# Nanobody substitutions against a PIN domain-containing protein

Target, a PIN domain-containing protein: MKLPKKIIIDTNVPINANLANTPDKIPDNMVDCVYNCVAAIQHVITEKGLVIDSGGEIFKEYMHKLSLTGQNGLGNAFVKWVHDHQWSIPDSDRVEITKEGDSYKEFPNHDGLINFDISDRKFIAVANAHPEKPPILQSTDCKWWGWKDALKEVGVSVYFLCPEYVKEKYKEKIGL

Starting nanobody (numbered sequentially, not by an antibody scheme): EVQLVESGGGLVQAGGSLRLSCVASGITSPLKLMAWYRQPPGNERDWVATILKDTTWYADSVKGRFTVSRDNAKNTLYLQMNSLEPEDTATYYCWDHSRRIWGQGTLVTVSS

Predicted structure:
Amino acid sequence: MKLPKKIIIDTNVPINANLANTPDKIPDNMVDCVYNCVAAIQHVITEKGLVIDSGGEIFKEYMHKLSLTGQNGLGNAFVKWVHDHQWSIPDSDRVEITKEGDSYKEFPNHDGLINFDISDRKFIAVANAHPEKPPILQSTDCKWWGWKDALKEVGVSVYFLCPEYVKEKYKEKIGL
Amino acid sequence: EVQLVESGGGLVQAGGSLRLSCVASGITSPLKLMAWYRQPPGNERDWVATILKDTTWYADSVKGRFTVSRDNAKNTLYLQMNSLEPEDTATYYCWDHSRRIWGQGTLVTVSS
Repeated sequence: MKLPKKIIIDTNVPINANLANTPDKIPDNMVDCVYNCVAAIQHVITEKGLVIDSGGEIFKEYMHKLSLTGQNGLGNAFVKWVHDHQWSIPDSDRVEITKEGDSYKEFPNHDGLINFDISDRKFIAVANAHPEKPPILQSTDCKWWGWKDALKEVGVSVYFLCPEYVKEKYKEKIGL
Repeated sequence: EVQLVESGGGLVQAGGSLRLSCVASGITSPLKLMAWYRQPPGNERDWVATILKDTTWYADSVKGRFTVSRDNAKNTLYLQMNSLEPEDTATYYCWDHSRRIWGQGTLVTVSS
């Protein structure tokens, strides 16, 4: 798995990385997924290339879903690391995004994204507003598999850490 | 039928070292995700370390002191334990994720 230095991390990535601390609870179809999520978090911490919003919307979601103690999970350790180091992130990688209703000004206009989940739009807005268009790492949210082509058309790259899992879950979702 | 048998436990003084082995028999290979757990006296079983592919992960309490490795030719998982402390005293268990099986355990006692 090869990752660029600058990346945006969807909240499901550290959530799934926490399963590495409870191997007995990892479903059979999640083993490679957990491996890739752990590797992605370690890469980001090592390369110090995390991209977030400047207003704390992404970090707020991390805190809501994970533990700031940094204990009992590699994903919790990641969020603790973000808490401790977010102000050392270069200004250009703490991206300003502007709330506009339930969305963001920086969220791209595209017919295929009209129904993109409101709760996830901050990640797309950050990617779109950043001059380098860093990829967003996604793990298990299979709805992003359905949006990947529209996102690519607007220049937002999604890196699926769990491609076999999301393909299978997407097929189930659409009835195939 | 697959069985996991741990060995190498014993009594050691603080600061000492031990190497645990977990031999998997009856294998329909390959072994994938394998882990070490430990159960201190009177406590619940705690995760210690995992190996999957070329990557290893460790609980914070053992990081830097313990190393997990394996020999796929021998179907054997190892735990090298260095700089042992009294709080490392526990029965150590091997876990095979693919088959959801535990070994019988090997007791490690670290004295002051």

All structures and effects here are computed rather than measured, and come from comparing predicted interfaces.

1. W95D, in CDR3 of the starting nanobody, is predicted to impair binding severely. The tryptophan rests against target D24, whereas the aspartate makes no steady contact. Binder H97 gains a hydrogen bond to the backbone of target P23, and binder T55 loses its bond to target Y35. The likely trouble is that a broad ring gives way to a short, negative side chain beside a target residue that is already negative. W95 stays.

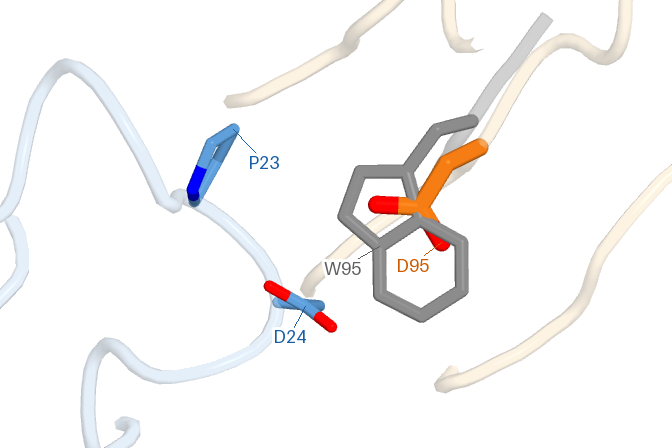
W95D beside target P23 and D24, with the old side chain in gray, the new one in orange and target residues in blue. Throughout, dashed lines are the polar contacts of just the one model drawn; the description keeps to bonds found in a majority of the models.

2. L52Y, in CDR2, gives a predicted gain over the starting design. Leucine lies against target V31 and Y35; tyrosine keeps the V31 contact and adds a hydrogen bond to target D32. Binder L33 now meets target Y35, while binder K53 and D54 lose their contacts with that ring and binder A35 leaves target P23. The new hydrogen bond plausibly helps outweigh those losses. This mutant becomes the best design so far.

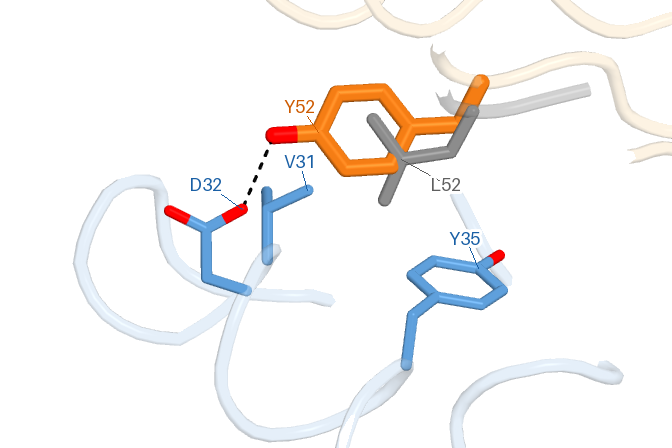
L52Y with target V31, D32 and Y35.

3. Y52K is predicted to destabilize the complex relative to the tyrosine version. The lysine runs along target V31 and Y35 and forms a salt bridge with target D32, but its binder neighbor K53 loses its own bridge to D32. The adjacent lysines may be competing for the same carboxylate, so the binder gives up a ring only to relocate a charge pair. Y52 is retained.

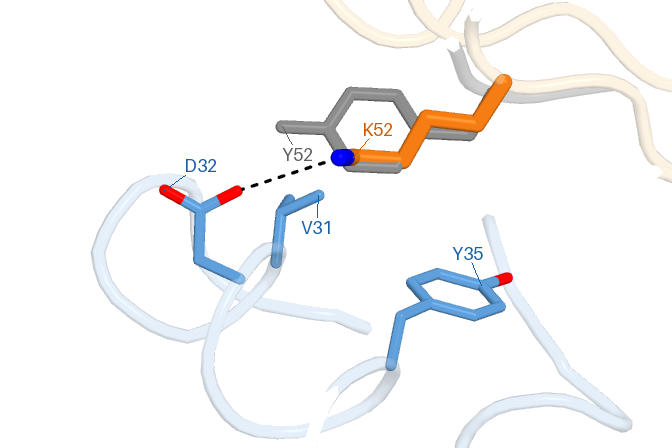
Y52K with target V31, D32 and Y35.

4. T50L, also in CDR2, brings a predicted loss. Threonine only grazes target P23 and Y35, while the larger leucine reaches target A20 and P23. The surroundings adjust: binder L33 trades target Y35 for V31, binder A35 regains target P23, and binder T55 meets target Y35. These added contacts do not explain the loss, though leucine may be too bulky for the site. The substitution is dropped.

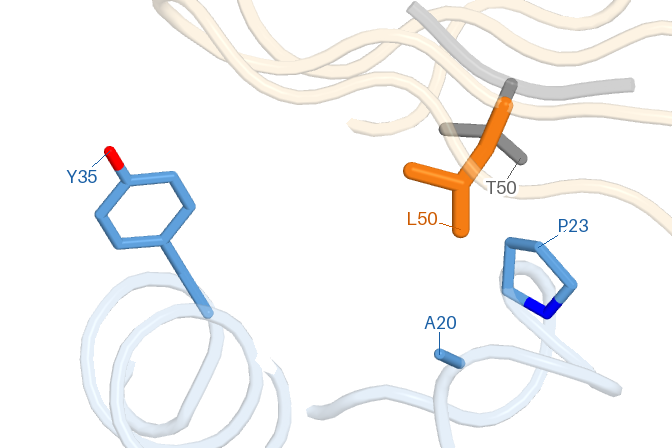
T50L near target A20, P23 and Y35.

5. K32E in CDR1 and T55K in CDR2 are together predicted to improve binding. Neither position has a steady target contact before or after, and binder W57 loses its contact with target V38, so the contacts offer no explanation. Longer-range electrostatics could play a part, since both substitutions alter charge, but neither can be credited alone. Both join Y52 in the best design so far.

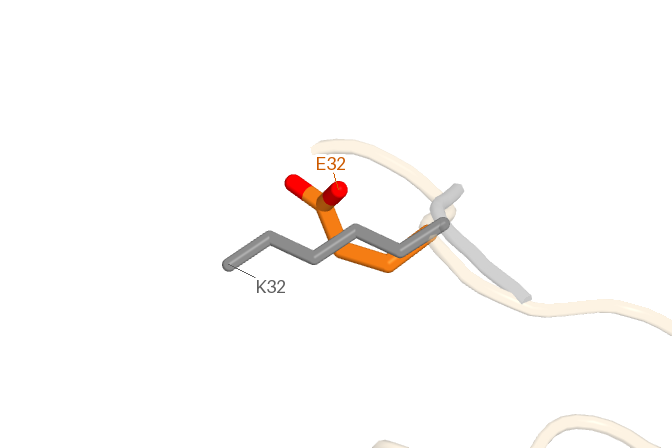
K32E, with no target residue close enough to be drawn.

6. Combining P30E, K53Q, W57F and H97F produces a large predicted loss. The mutant cannot be placed reliably on the target, so only the old contacts can guide us. Binder K53 forms a salt bridge with target D32, W57 leans on target Y35, and H97 touches target D28 while hydrogen bonding to the backbone of target I26. Binder P30 has no steady partner. Removing the lysine's charge and the histidine's polar nitrogens could both be costly, but the effects cannot be separated. The set is discarded.

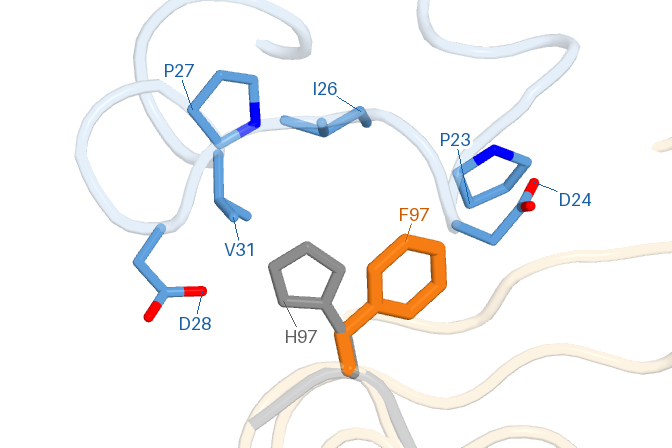
H97F laid onto the earlier design's pose, near target P23, D24, I26, P27, D28 and V31.

7. Y52L, K53R, W57F and S98L are jointly predicted to stabilize the complex. The restored leucine gives up the tyrosine's contacts with target V31 and D32 and sits against target V34 and Y35. Arginine keeps the salt bridge to target D32 and also lies against Y35, as its flat, charged end is well suited to do. At binder position 57, the ring moves from target Y35 to the nonpolar A20 and V38. Position 98 has no steady contact either way. Elsewhere, binder T50 gains a hydrogen bond to the backbone of target A20, and binder D54 both touches and hydrogen bonds to target Y35. Binder L33, H97 and W102 lose contact with target Y35, D28 and D24, respectively. A better overall fit of CDR2 is a reasonable reading, without singling out any substitution. This mutant is now the best design so far.

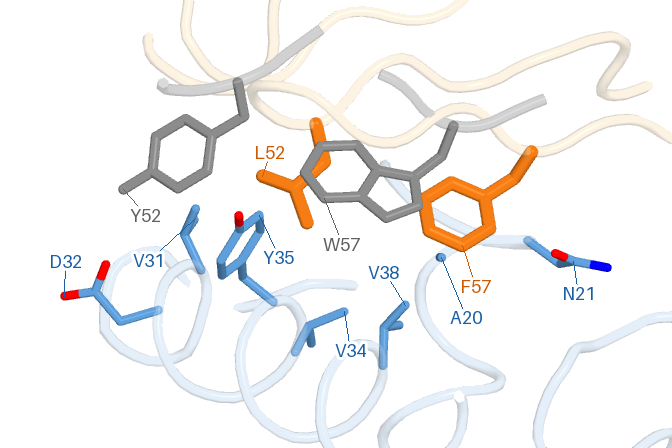
Y52L and W57F among target A20, N21, V31, D32, V34, Y35 and V38.

8. D54E with F57Y is predicted to impair binding sharply. Glutamate keeps the aspartate's hydrogen bond and contact with target Y35, and tyrosine still meets target A20 and V38 while adding L74. The losses lie elsewhere: binder K55 leaves target V38, and binder W95 leaves target P23. The longer side chains may nudge their neighbors, but such modest changes hardly account for the size of the effect. Neither substitution is kept.

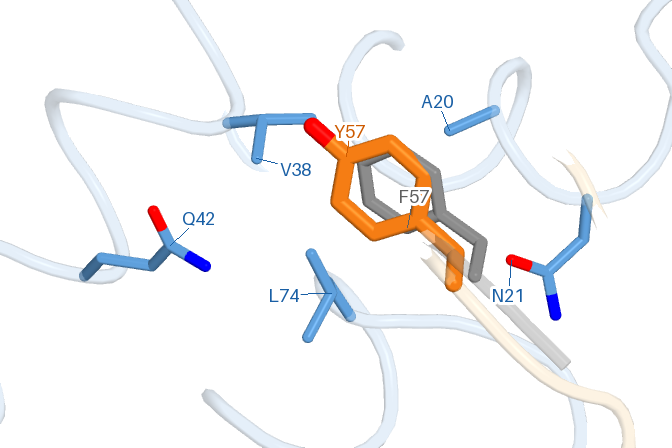
F57Y with target A20, N21, V38, Q42 and L74.

9. L52F, D54T, F57Y and R100K together give a large predicted loss. Binder T54 lacks the aspartate's hold on target Y35. K100 preserves the salt bridge to target D28 but not the arginine's hydrogen bonds to the backbone of target D24 and I26, a reminder that equal charge does not mean equal bonding geometry. F52 touches target V31 in place of V34, and Y57 touches target Y35 in place of A20. Binder T50 also loses its backbone bond, and R53 and K55 come off target Y35, although W102 gains target D24. The lost hydrogen bonds are plausible contributors, and the mutant is set aside.

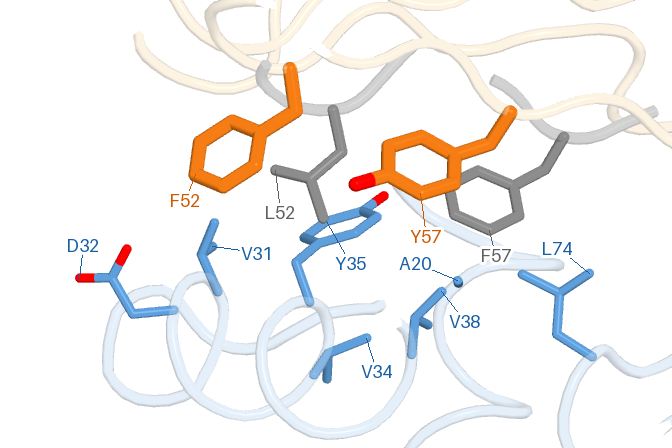
F57Y and L52F with target A20, V31, D32, V34, Y35, V38 and L74.

10. L52V plus K55T is predicted to destabilize the complex strongly. The shorter valine only brushes target V31, D32 and Y35, where leucine sits against V34 and Y35. In the best design so far, binder K55 stretches across target Y35, V38 and A39 and hydrogen bonds to Q42; threonine does none of this. Binder Y37 also loses part of its hold on target D24, and W47 leaves target P23, while H97 picks up target V31. Lost reach may be the cause, though neither substitution is tested alone. L52 and K55 stay.

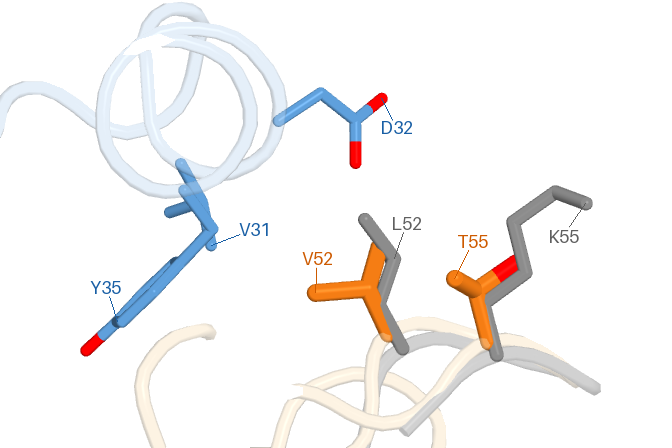
K55T and L52V near target V31, D32 and Y35, with the old binder laid onto the new pose.

11. R53F alone leads to a large predicted loss. No reliable placement emerges for the mutant, so its contacts are unknown. Arginine pairs with target D32 and lies against target Y35. A phenyl ring might replace the second interaction but cannot supply the first, which suggests that positive charge matters here. That fits lysine forming the same salt bridge in earlier designs. R53 is retained.

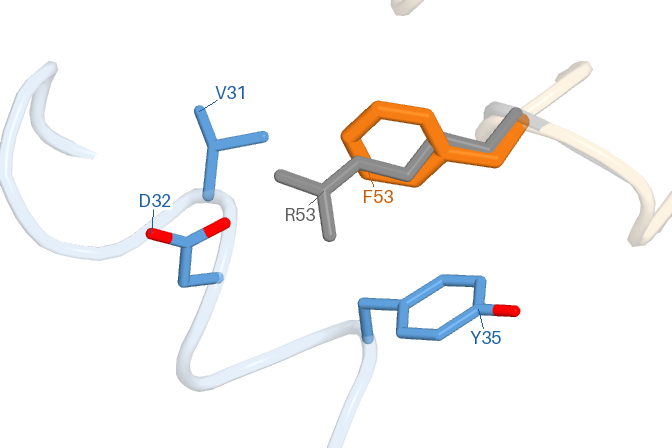
R53F laid onto the earlier design's pose, beside target V31, D32 and Y35.

12. L52V paired with H97Y is predicted to impair binding greatly. Again the modelled arrangement is too uncertain to read. The substitutions shorten the side chain that meets target V34 and Y35 and replace the histidine that touches target I26 and bonds to its backbone. Tyrosine is larger and carries its polar group farther out, so it may not fit that loop, but its share of the loss is unknown. Both are dropped.

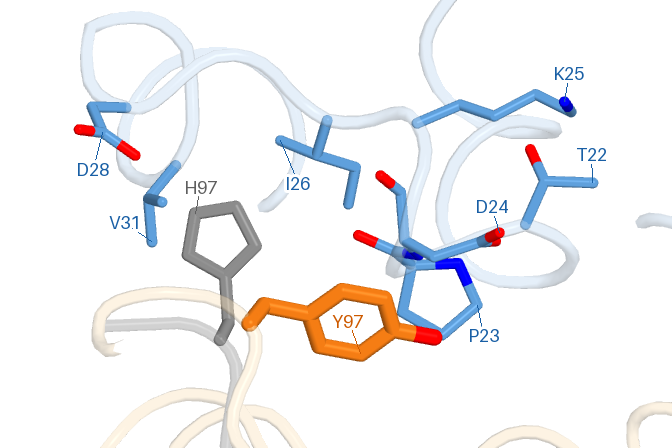
H97Y laid onto the earlier design's pose, with target residues including P23, D24, I26, D28 and V31.

13. For L33F, in CDR1, the predicted loss is large. Leucine touches target V31, and phenylalanine extends to target P23 and I26 as well. Binder H97 gains a bond to the backbone of target P23, but binder W95 loses contact with that proline and D54 no longer rests against target Y35. The ring probably crowds its neighbors, so touching more of the target need not mean fitting it better. L33 stays.

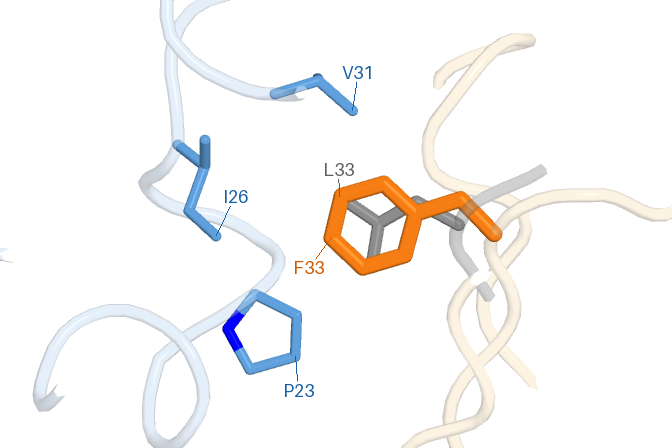
L33F with target P23, I26 and V31.

14. L52V with F57Y leaves predicted binding about unchanged. The nanobody shifts on the target: valine only skims target V31, D32 and Y35, while Y57 exchanges target A20 and V38 for Y35 and A39 and hydrogen bonds to N36. Binder Y37 abandons target D24 for bonds to target Y35 and the A20 backbone, and binder W47 also meets Y35. The new contacts seem to offset the old, so neither substitution is harmful in every combination. With no gain, the best design so far stands.

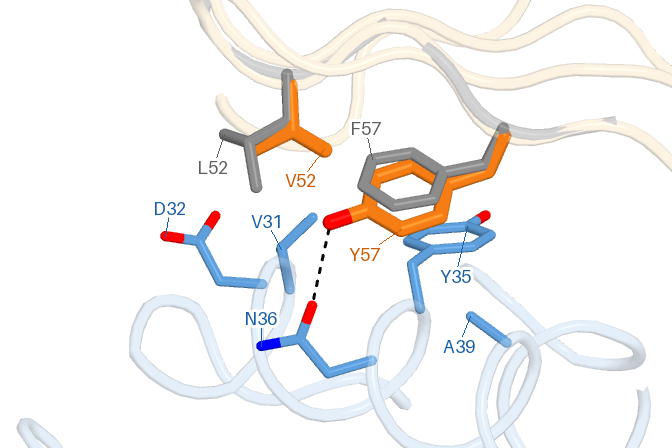
F57Y and L52V near target V31, D32, Y35, N36 and A39, with the old binder laid onto the new pose.

15. T50V and L52I together are predicted to destabilize the complex severely. Valine resembles threonine in shape and still touches target P23, but it has no hydroxyl, and the bond to the target A20 backbone disappears. Isoleucine keeps target Y35 but loses V34, and binder K55 slips off target V38. The missing hydroxyl, the altered branching or both could be responsible. Neither is carried forward.

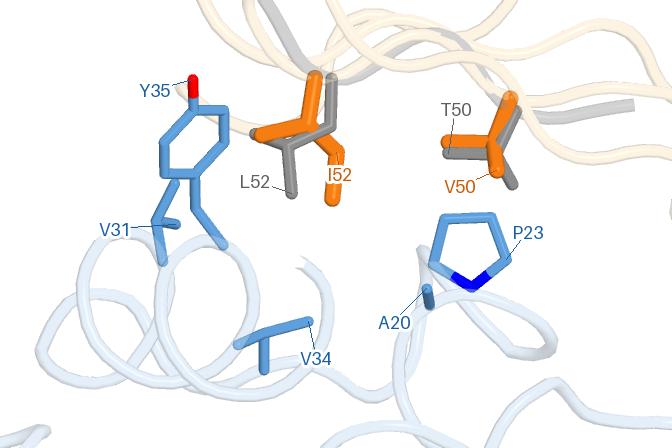
L52I and T50V with target A20, P23, V31, V34 and Y35.

16. L52F on its own gives a predicted loss. Phenylalanine keeps the leucine's contacts with target V34 and Y35 and adds V31, while binder K55 settles against target Q42. However, binder D54, W95 and H97 no longer lie snugly against target Y35, P23 and I26, respectively. Since tyrosine helps here in the starting design, an aromatic ring is not ruled out; more likely this one disturbs its neighbors without offering a hydrogen bond in return. L52 is kept.

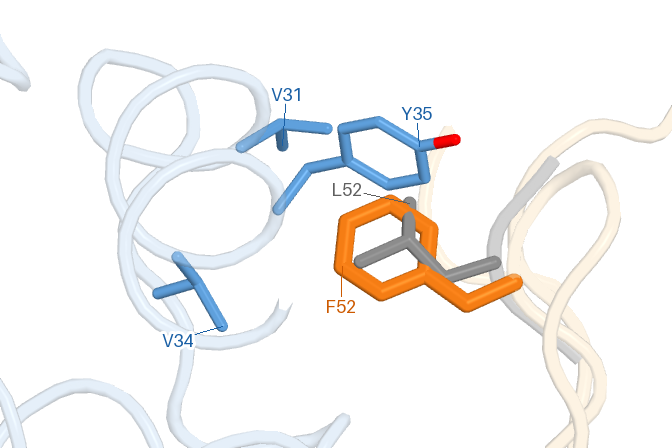
L52F with target V31, V34 and Y35.

The best design overall is mutant 7, a large predicted gain over the start. It carries K32E, K53R, T55K, W57F and S98L, with position 52 back at its original leucine.

Final sequence: EVQLVESGGGLVQAGGSLRLSCVASGITSPLELMAWYRQPPGNERDWVATILRDKTFYADSVKGRFTVSRDNAKNTLYLQMNSLEPEDTATYYCWDHLRRIWGQGTLVTVSS

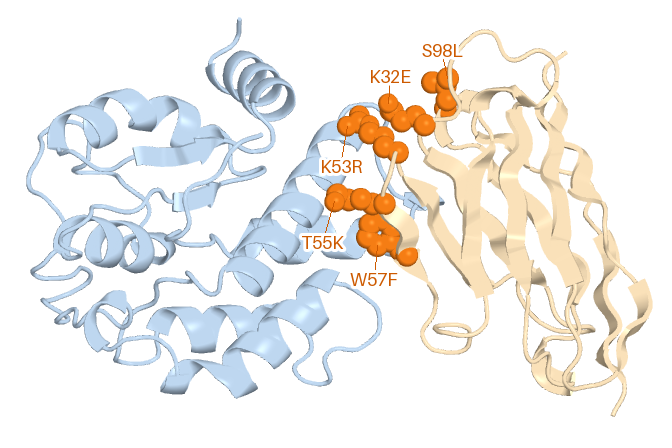
The final complex, with the target in pale blue, the binder in pale orange and side chains that differ from the start as orange spheres.

Along the target helix bearing D32, Y35 and V38, the predictions favor a CDR2 that mixes nonpolar contact with well-placed polar groups. That means a positive side chain at binder position 53 for target D32, aspartate at 54 for target Y35, and a long lysine at 55 reaching target Q42. Leucine at 52 and phenylalanine at 57 cover the nonpolar surface, although preferences at both depend on context, and a small hydroxyl-bearing residue at 50 suits the target A20 backbone. Several of these preferences rest on combined substitutions.

Around target P23 to D28, the predictions favor keeping binder tryptophan at 95, along with histidine at 97 and arginine at 100, which both bond to the target backbone. Binder framework residues Y37 and W47 support this patch, and D60 meets target Q71 and N72, though none of them is varied.

The predictions argue against an acid at binder position 95, an uncharged ring at 53, and extra bulk at 33 or 50. Treat conservative swaps in CDR2 with care too, because added or preserved local contacts often come with lost ones elsewhere.